# Designing a minibinder against a bacterial anti-sigma factor antagonist

This site poses a problem of mixed chemistry. Valines, leucines and small helical residues form a largely nonpolar surface, bordered by arginines, lysines and a few acidic groups. A binder has to cover the nonpolar part while accommodating the charges around it. The target is a bacterial anti-sigma factor antagonist, and the binder is an 86-residue minibinder with three helices.

Target sequence: MDLGLESSERDGFSVLAVSGEVDVATVPRLREQLHGLVAAGSTRIIVDLDSVDFLDSTGLGVLVGALKRVRSHDGTLSLVCTQPRIRKVFEVTGLTKVFDLFDSVDEAVAGTEG

Starting binder: MPVFTEEEEERYARIAEELMRLDRFMSRYFRLVERAEAAGDPSLERRIRRLERIVLRLFREFLRYYLEHEDEIFAALEVARRRAAQ

Predicted starting complex, target first:
């Protein structure tokens, strides 16, 4: 099982590209990476899930926890996800009302700035 | 040597069991949705809606606990990881 995490910056946003499987074995790495971004002062975060193959409840918890943490610093965290199966995970758990889901990083940047 | 007390390990095992229960309901939901779509079978709609409500309730309970007790969730994952490695 592989989890890939690559961070970059785009127009003042920290972009975390996530690939592979987010499950009990890999989710601590995701949590540590998101904690690291917030600790380094990132307050505008985009998590790109478009290469994620699997996302369980703990992965969802990490994302909500990161959202709450960045909001306590007056920041934002939005998601990029086009895959219907992954979007359905957010739908069945009610998280489409919590997160802004975008079709691309470009749209996330534009949508969050506007 | 365990890092946690016996009481802590028992609590963490129960937390891990609840996480597995939630994920089993989510898996059941997705399998049923796939079955209904593949067969074009509207008779499964009530079962799918029932599973949606169960998943939503369990996830809300998990999320409330997670946001207040995040470190315990990750301790539970560590206990589960150690047991799987043996």
């Amino acid at each position: 099982m592989d989890l890939g995490l690559e961070s970059s910056e785009r127009d003042g946003f920290s972009v975390l590209a996530v690939s592979g499987e987010v499950d009990v074995a890999t989710v601590p790495r995701l949590r540590e990476q998101l904690h690291g971004l917030v600790a380094a002062g990132s307050t505008r975060i985009i998590v790109d899930l478009d290469s994620v193959d699997f996302l369980d409840s703990t992965g969802l918890g990490v994302l909500v926890g990161a959202l709450k943490r960045v909001r306590s610093h007056d920041g934002t965290l939005s998601l990029v996800c086009t895959q219907p199966r992954i979007r359905k995970v957010f739908e069945v758990t009610g998280l489409t009302k919590v997160f802004d889901l975008f079709d691309s990083v470009d749209e996330a940047v534009a949508g969050t700035e506007g | 040597m365990p890092v946690f007390t016996e009481e802590e390990e028992e609590r963490y095992a129960r937390i891990a069991e609840e996480l597995m229960r939630l994920d089993r309901f989510m898996s059941r939901y997705f399998r049923l949705v796939e079955r209904a779509e593949a067969a074009g079978d509207p008779s499964l709609e009530r079962r799918i809606r029932r599973l949606e409500r169960i998943v939503l309730r369990l996830f809300r309970e998990f999320l409330r606990y997670y946001l207040e007790h995040e470190d315990e969730i990750f301790a539970a994952l560590e206990v589960a990881r150690r047991r799987a490695a043996q």

All structures and binding outcomes here come from computer modelling of the interface, and none is measured. Each trial makes swaps in the binder and is compared with the parent sequence, the best design up to that point.

Trial 1. D71E with F74M, both in helix 3, leaves predicted binding about the same. The longer acid keeps the salt bridge to target R31. Methionine still lies against target P28 and R31 but gives up the ring's contacts with V27 and V62. Elsewhere, binder F62 meets target T58 and binder R81 meets target A25, which may compensate. The parent sequence stays.

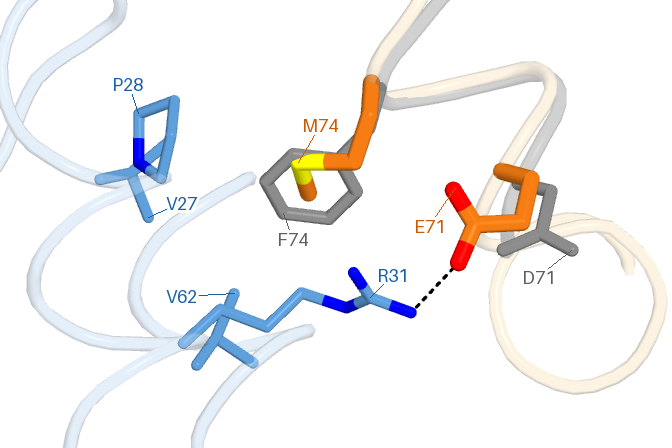
F74M and D71E near target V27, P28, R31 and V62, with old side chains in gray, new ones in orange and target residues in blue. In every panel, a dashed line is a polar contact in that particular model; a bond that most other predictions lack is treated as absent in the text.

Trial 2. L22I, in helix 1, is predicted to bind more weakly. Both isomers touch target S57, but binder F62 loses its contact with target G61. Isoleucine branches closer to the backbone, so its shape may disturb the neighboring packing. The swap is dropped.

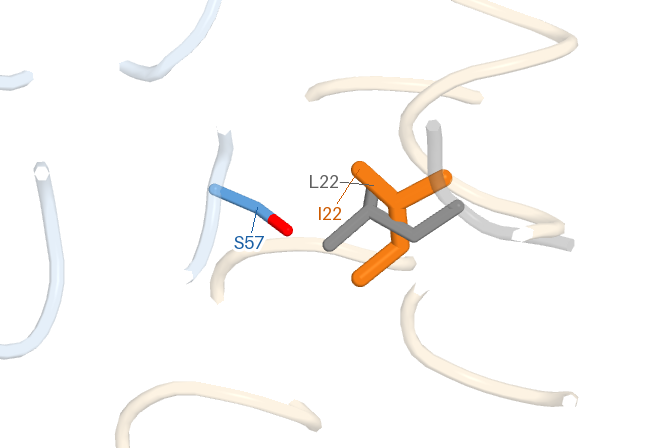
L22I beside target S57.

Trial 3. With F62L in helix 2 and E70Q in helix 3, computed binding goes down sharply. Binder F62 rests on target S57 and G61, whereas leucine makes no lasting contact. Glutamine gives up the salt bridge to target R31 and only grazes G61, V62 and G65. Losing either the ring or the charge could be responsible, and neither swap is kept.

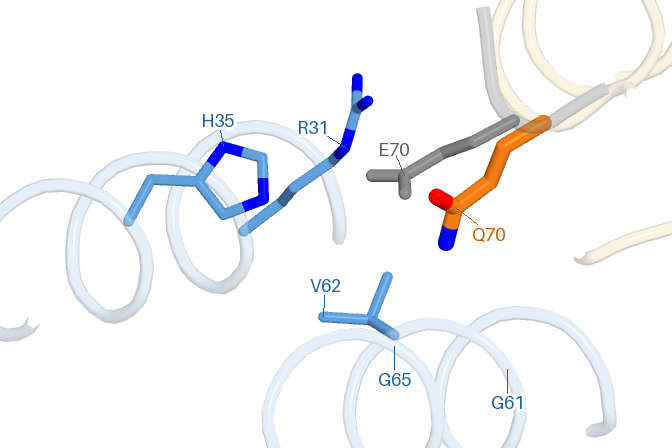
E70Q with target R31, H35, G61, V62 and G65.

Trial 4. F30W in helix 1, together with F74K in helix 3, is strongly disfavored by the calculation. No reliable bound arrangement emerges. In the parent sequence, F30 covers target K88 and V89, and F74 covers target V27, P28, R31 and V62. Tryptophan may be too bulky, while lysine would bring a positive charge onto nonpolar surface beside an arginine. Both are discarded.

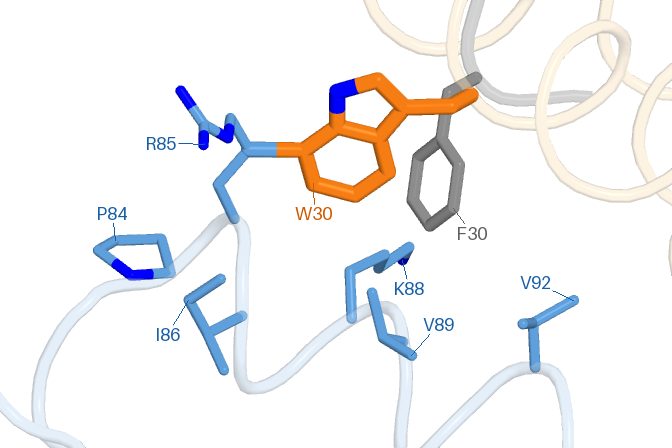
F30W with target P84, R85, I86, K88, V89 and V92.

Trial 5. E52R, in helix 2, is expected to enhance affinity. Arginine keeps the contact with target V92 and adds a hydrogen bond to the backbone of target E91. Binder E37 also gains a salt bridge to target K88, although binder Y29 leaves that lysine. Replacing an acid near E91 with a polar, nonacidic group plausibly helps. This variant becomes the parent sequence.

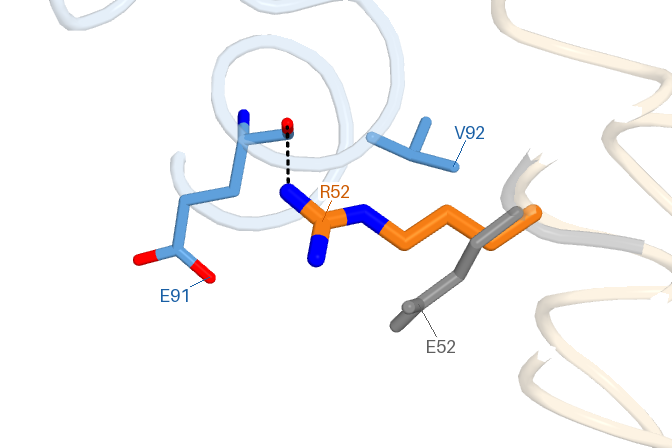
E52R beside target E91 and V92.

Trial 6. Computed binding goes down with R52L. Leucine still touches target V92, but its side chain cannot hydrogen-bond to E91. The salt bridge from binder E37 to target K88 disappears, as does the contact between binder V55 and target V92. This position seems to prefer a polar group, and R52 stays.

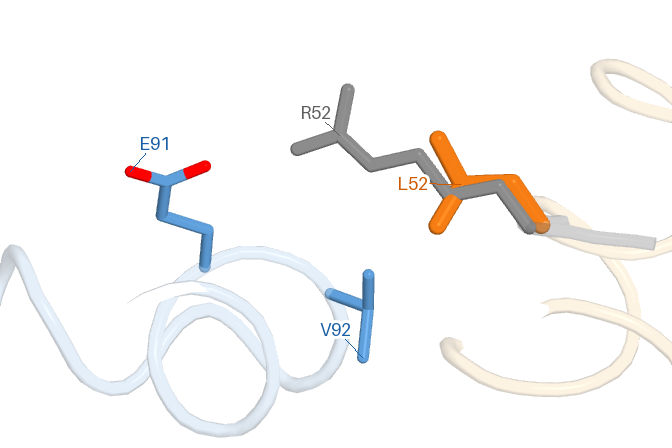
R52L beside target E91 and V92.

Trial 7. F59V, in helix 2, is predicted to diminish binding greatly. The phenylalanine spans target S57, L60, T93 and L95, while valine reaches only T93. Binder F62 and L77 also lose their contacts with target G61 and T58, respectively. The small side chain probably leaves a largely nonpolar hollow unfilled, and it is not retained.

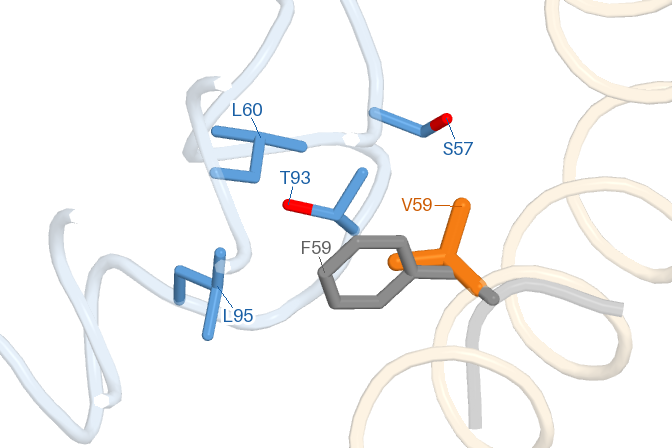
F59V with target S57, L60, T93 and L95.

Trial 8. Y29F in helix 1 with L63P in helix 2 is expected to reduce affinity severely. The model cannot place this variant with confidence. In the parent sequence, Y29 sits on target V92 and L63 on target V64. Proline lacks a backbone NH and could break helix 2, though removal of the tyrosine hydroxyl may contribute too. The pair is set aside.

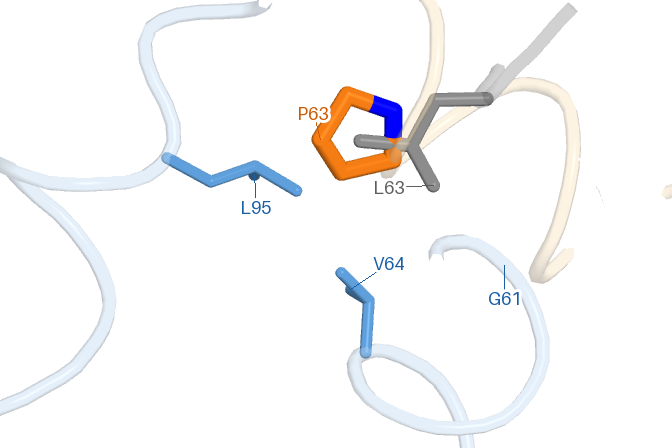
L63P with target G61, V64 and L95, the variant overlaid on the earlier design's pose.

Trial 9. The variant carrying F30V and E70W is predicted to bind more weakly. Binder residue 30 leaves target V89 and V92, keeps K88 and picks up R85. Tryptophan lies against target R31 and V62 but forfeits the salt bridges of E70 to R31 and R69, and binder D71 loses its bridge to R31 as well. New contacts, including a salt bridge from binder E34 to target R85, apparently do not make up the difference. Neither swap goes forward.

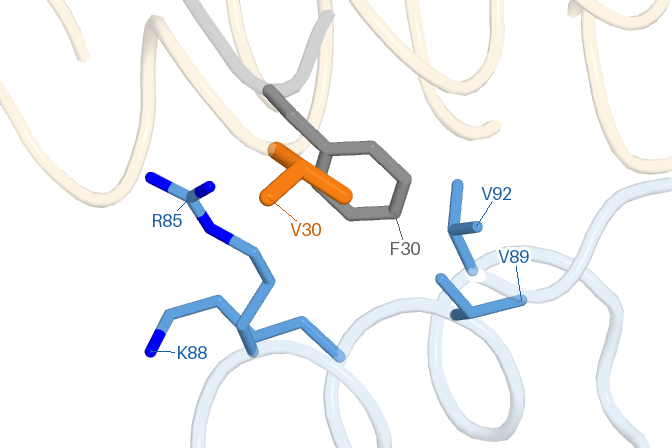
F30V with target R85, K88, V89 and V92.

Trial 10. Y12F and F30Y, both in helix 1, make computed binding go down steeply. Binder residue 12 has no persistent target contact in either form. Y30 keeps target V89 and V92 but loses K88, while binder F59 and F62 lose target S57 and G61, respectively. The added hydroxyl may sit poorly by the valines, or Y12F may affect the binder's own fold. The contacts do not settle this, and the parent sequence stands.

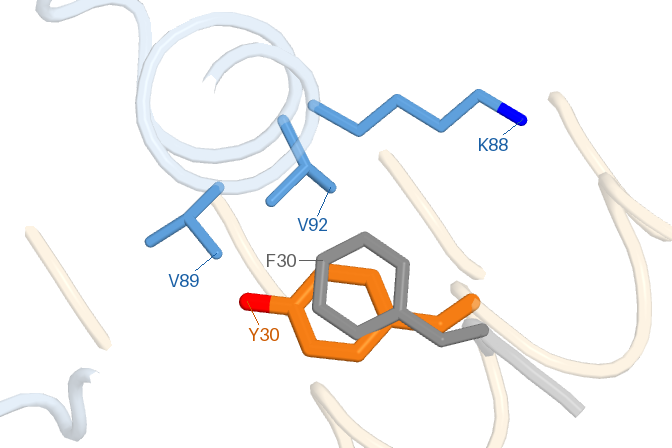
F30Y with target K88, V89 and V92.

Trial 11. R52K makes little difference to predicted binding. Lysine only brushes target E91 and V92 and lacks arginine's hydrogen bond to the target backbone. That bond therefore looks dispensable, at least with another polar, positive side chain in place. R52 is retained.

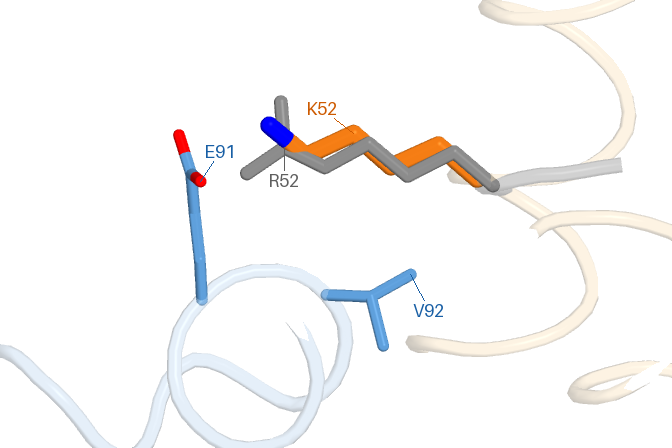
R52K beside target E91 and V92.

Trial 12. F30L with R52S is predicted to boost binding. Leucine keeps target K88 and V89 but releases V92, and serine makes only glancing contact with V92, without the bond to E91. Elsewhere, binder M26 gains target S57, binder F62 gains target T58, and binder L67 gains target K68. The smaller side chains may let the helices settle differently, but neither swap can take the credit alone. Both enter the parent sequence.

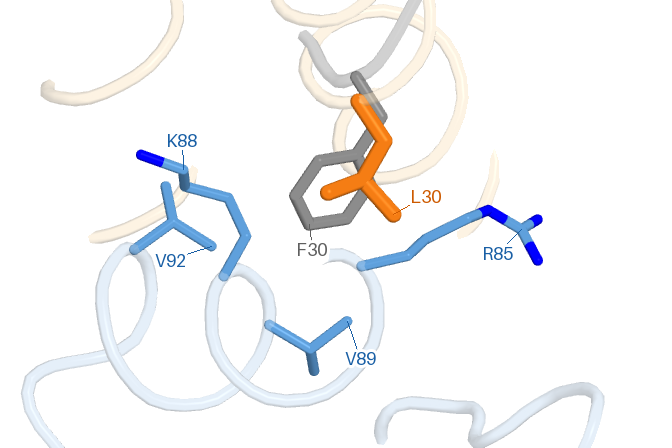
F30L with target R85, K88, V89 and V92.

Trial 13. L22A is predicted to bind far more weakly. Alanine scarcely reaches target S57, binder M26 loses that serine too, and binder F74 loses target T58. Together with the isoleucine result, this suggests that both the size and the shape of leucine support the surrounding packing. L22 stays.

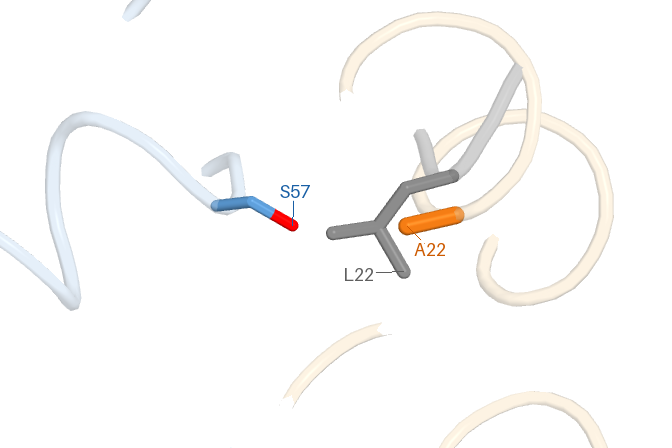
L22A beside target S57.

Trial 14. The calculation heavily disfavors E37M in helix 1 combined with Y66R in helix 2. No dependable complex is modelled. In the parent sequence, E37 only skims target K88, while Y66 covers target G61 and V62. A charge on that nonpolar patch is the likelier cause, although the swaps are not tested separately. Both are dropped.

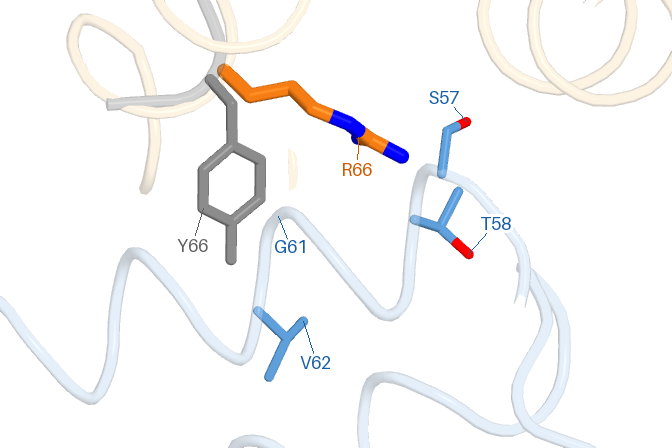
Y66R with target S57, T58, G61 and V62.

Trial 15. V33T, in helix 1, leaves computed binding essentially unchanged. Valine and threonine are similar in shape, and each just grazes target K88, so a hydroxyl seems tolerable at this edge. Binder L67 loses target K68 with no evident cost. The parent sequence is kept.

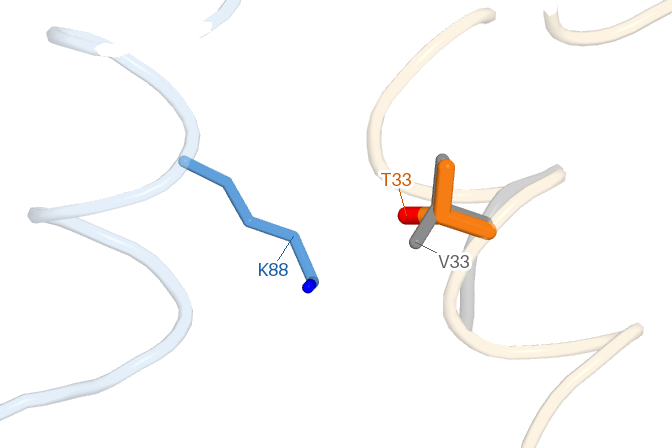
V33T beside target K88.

Trial 16. Y29F with F59L is expected to reduce affinity greatly. F29 keeps target V92 but loses K88. L59 retains target L60 and T93 without reaching S57 or L95, and binder M26, L30 and V55 also lose contacts. The result echoes F59V and suggests a need for the larger ring, though Y29F may share the blame. Neither swap is adopted.

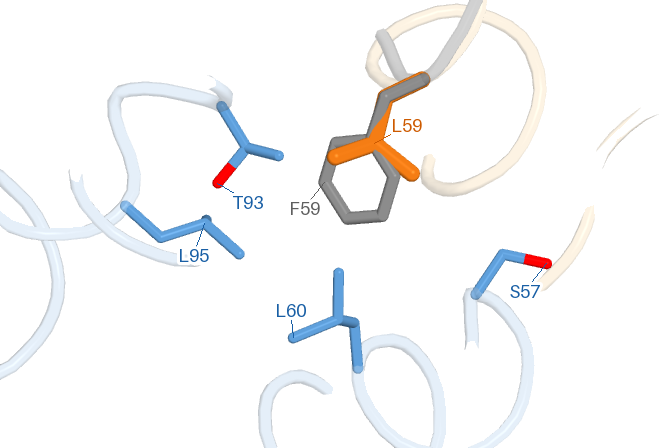
F59L with target S57, L60, T93 and L95.

Trial 17. L77F, in helix 3, is predicted to diminish binding substantially. The ring keeps target V24 and adds T58, but binder F62 and F74 both lose T58, and binder L67 loses target K68. The extra bulk appears to displace its neighbors, so L77 stays.

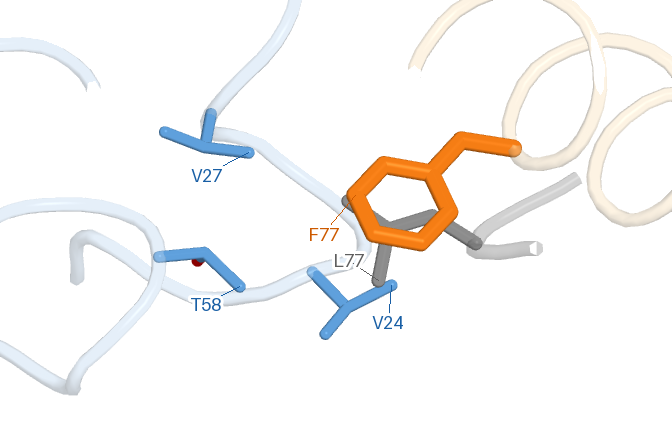
L77F with target V24, V27 and T58.

The best design overall comes from trial 12. It differs from the start by F30L and E52S, has a confidently modelled interface and is predicted to bind more tightly.

Final binder: MPVFTEEEEERYARIAEELMRLDRFMSRYLRLVERAEAAGDPSLERRIRRLSRIVLRLFREFLRYYLEHEDEIFAALEVARRRAAQ

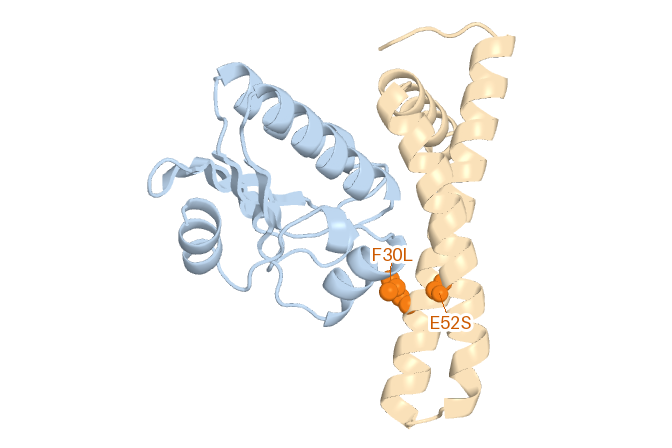
The final complex, with the target in pale blue, the binder in pale orange and side chains that differ from the start as orange spheres.

The predictions favor a nonpolar center with closely matched side-chain sizes. The clearest preferences, each from a single swap, are binder F59 against target L60, T93 and L95, binder L22 at target S57, and binder L77 at target V24. Binder F62 and Y66 cover the target stretch from S57 to V62, binder L63 meets target V64, and binder Y29 lies on target K88 and V92. These four are sensible to keep, though they change only in paired swaps. Binder F74 covers target V27, P28 and V62, and methionine is tolerated there alongside D71E.

Around that center, the predictions favor acids at binder 70 and 71 facing target R31, and a polar, nonacidic residue at binder 52 near target E91. The preferred combination is S52 with L30, the leucine resting on target K88 and V89. They argue against shrinking binder 22 or 59, isoleucine at 22 and a ring at 77. With less certainty, they also argue against positive charges at 66 or 74, larger aromatics at 30 and proline within helix 2.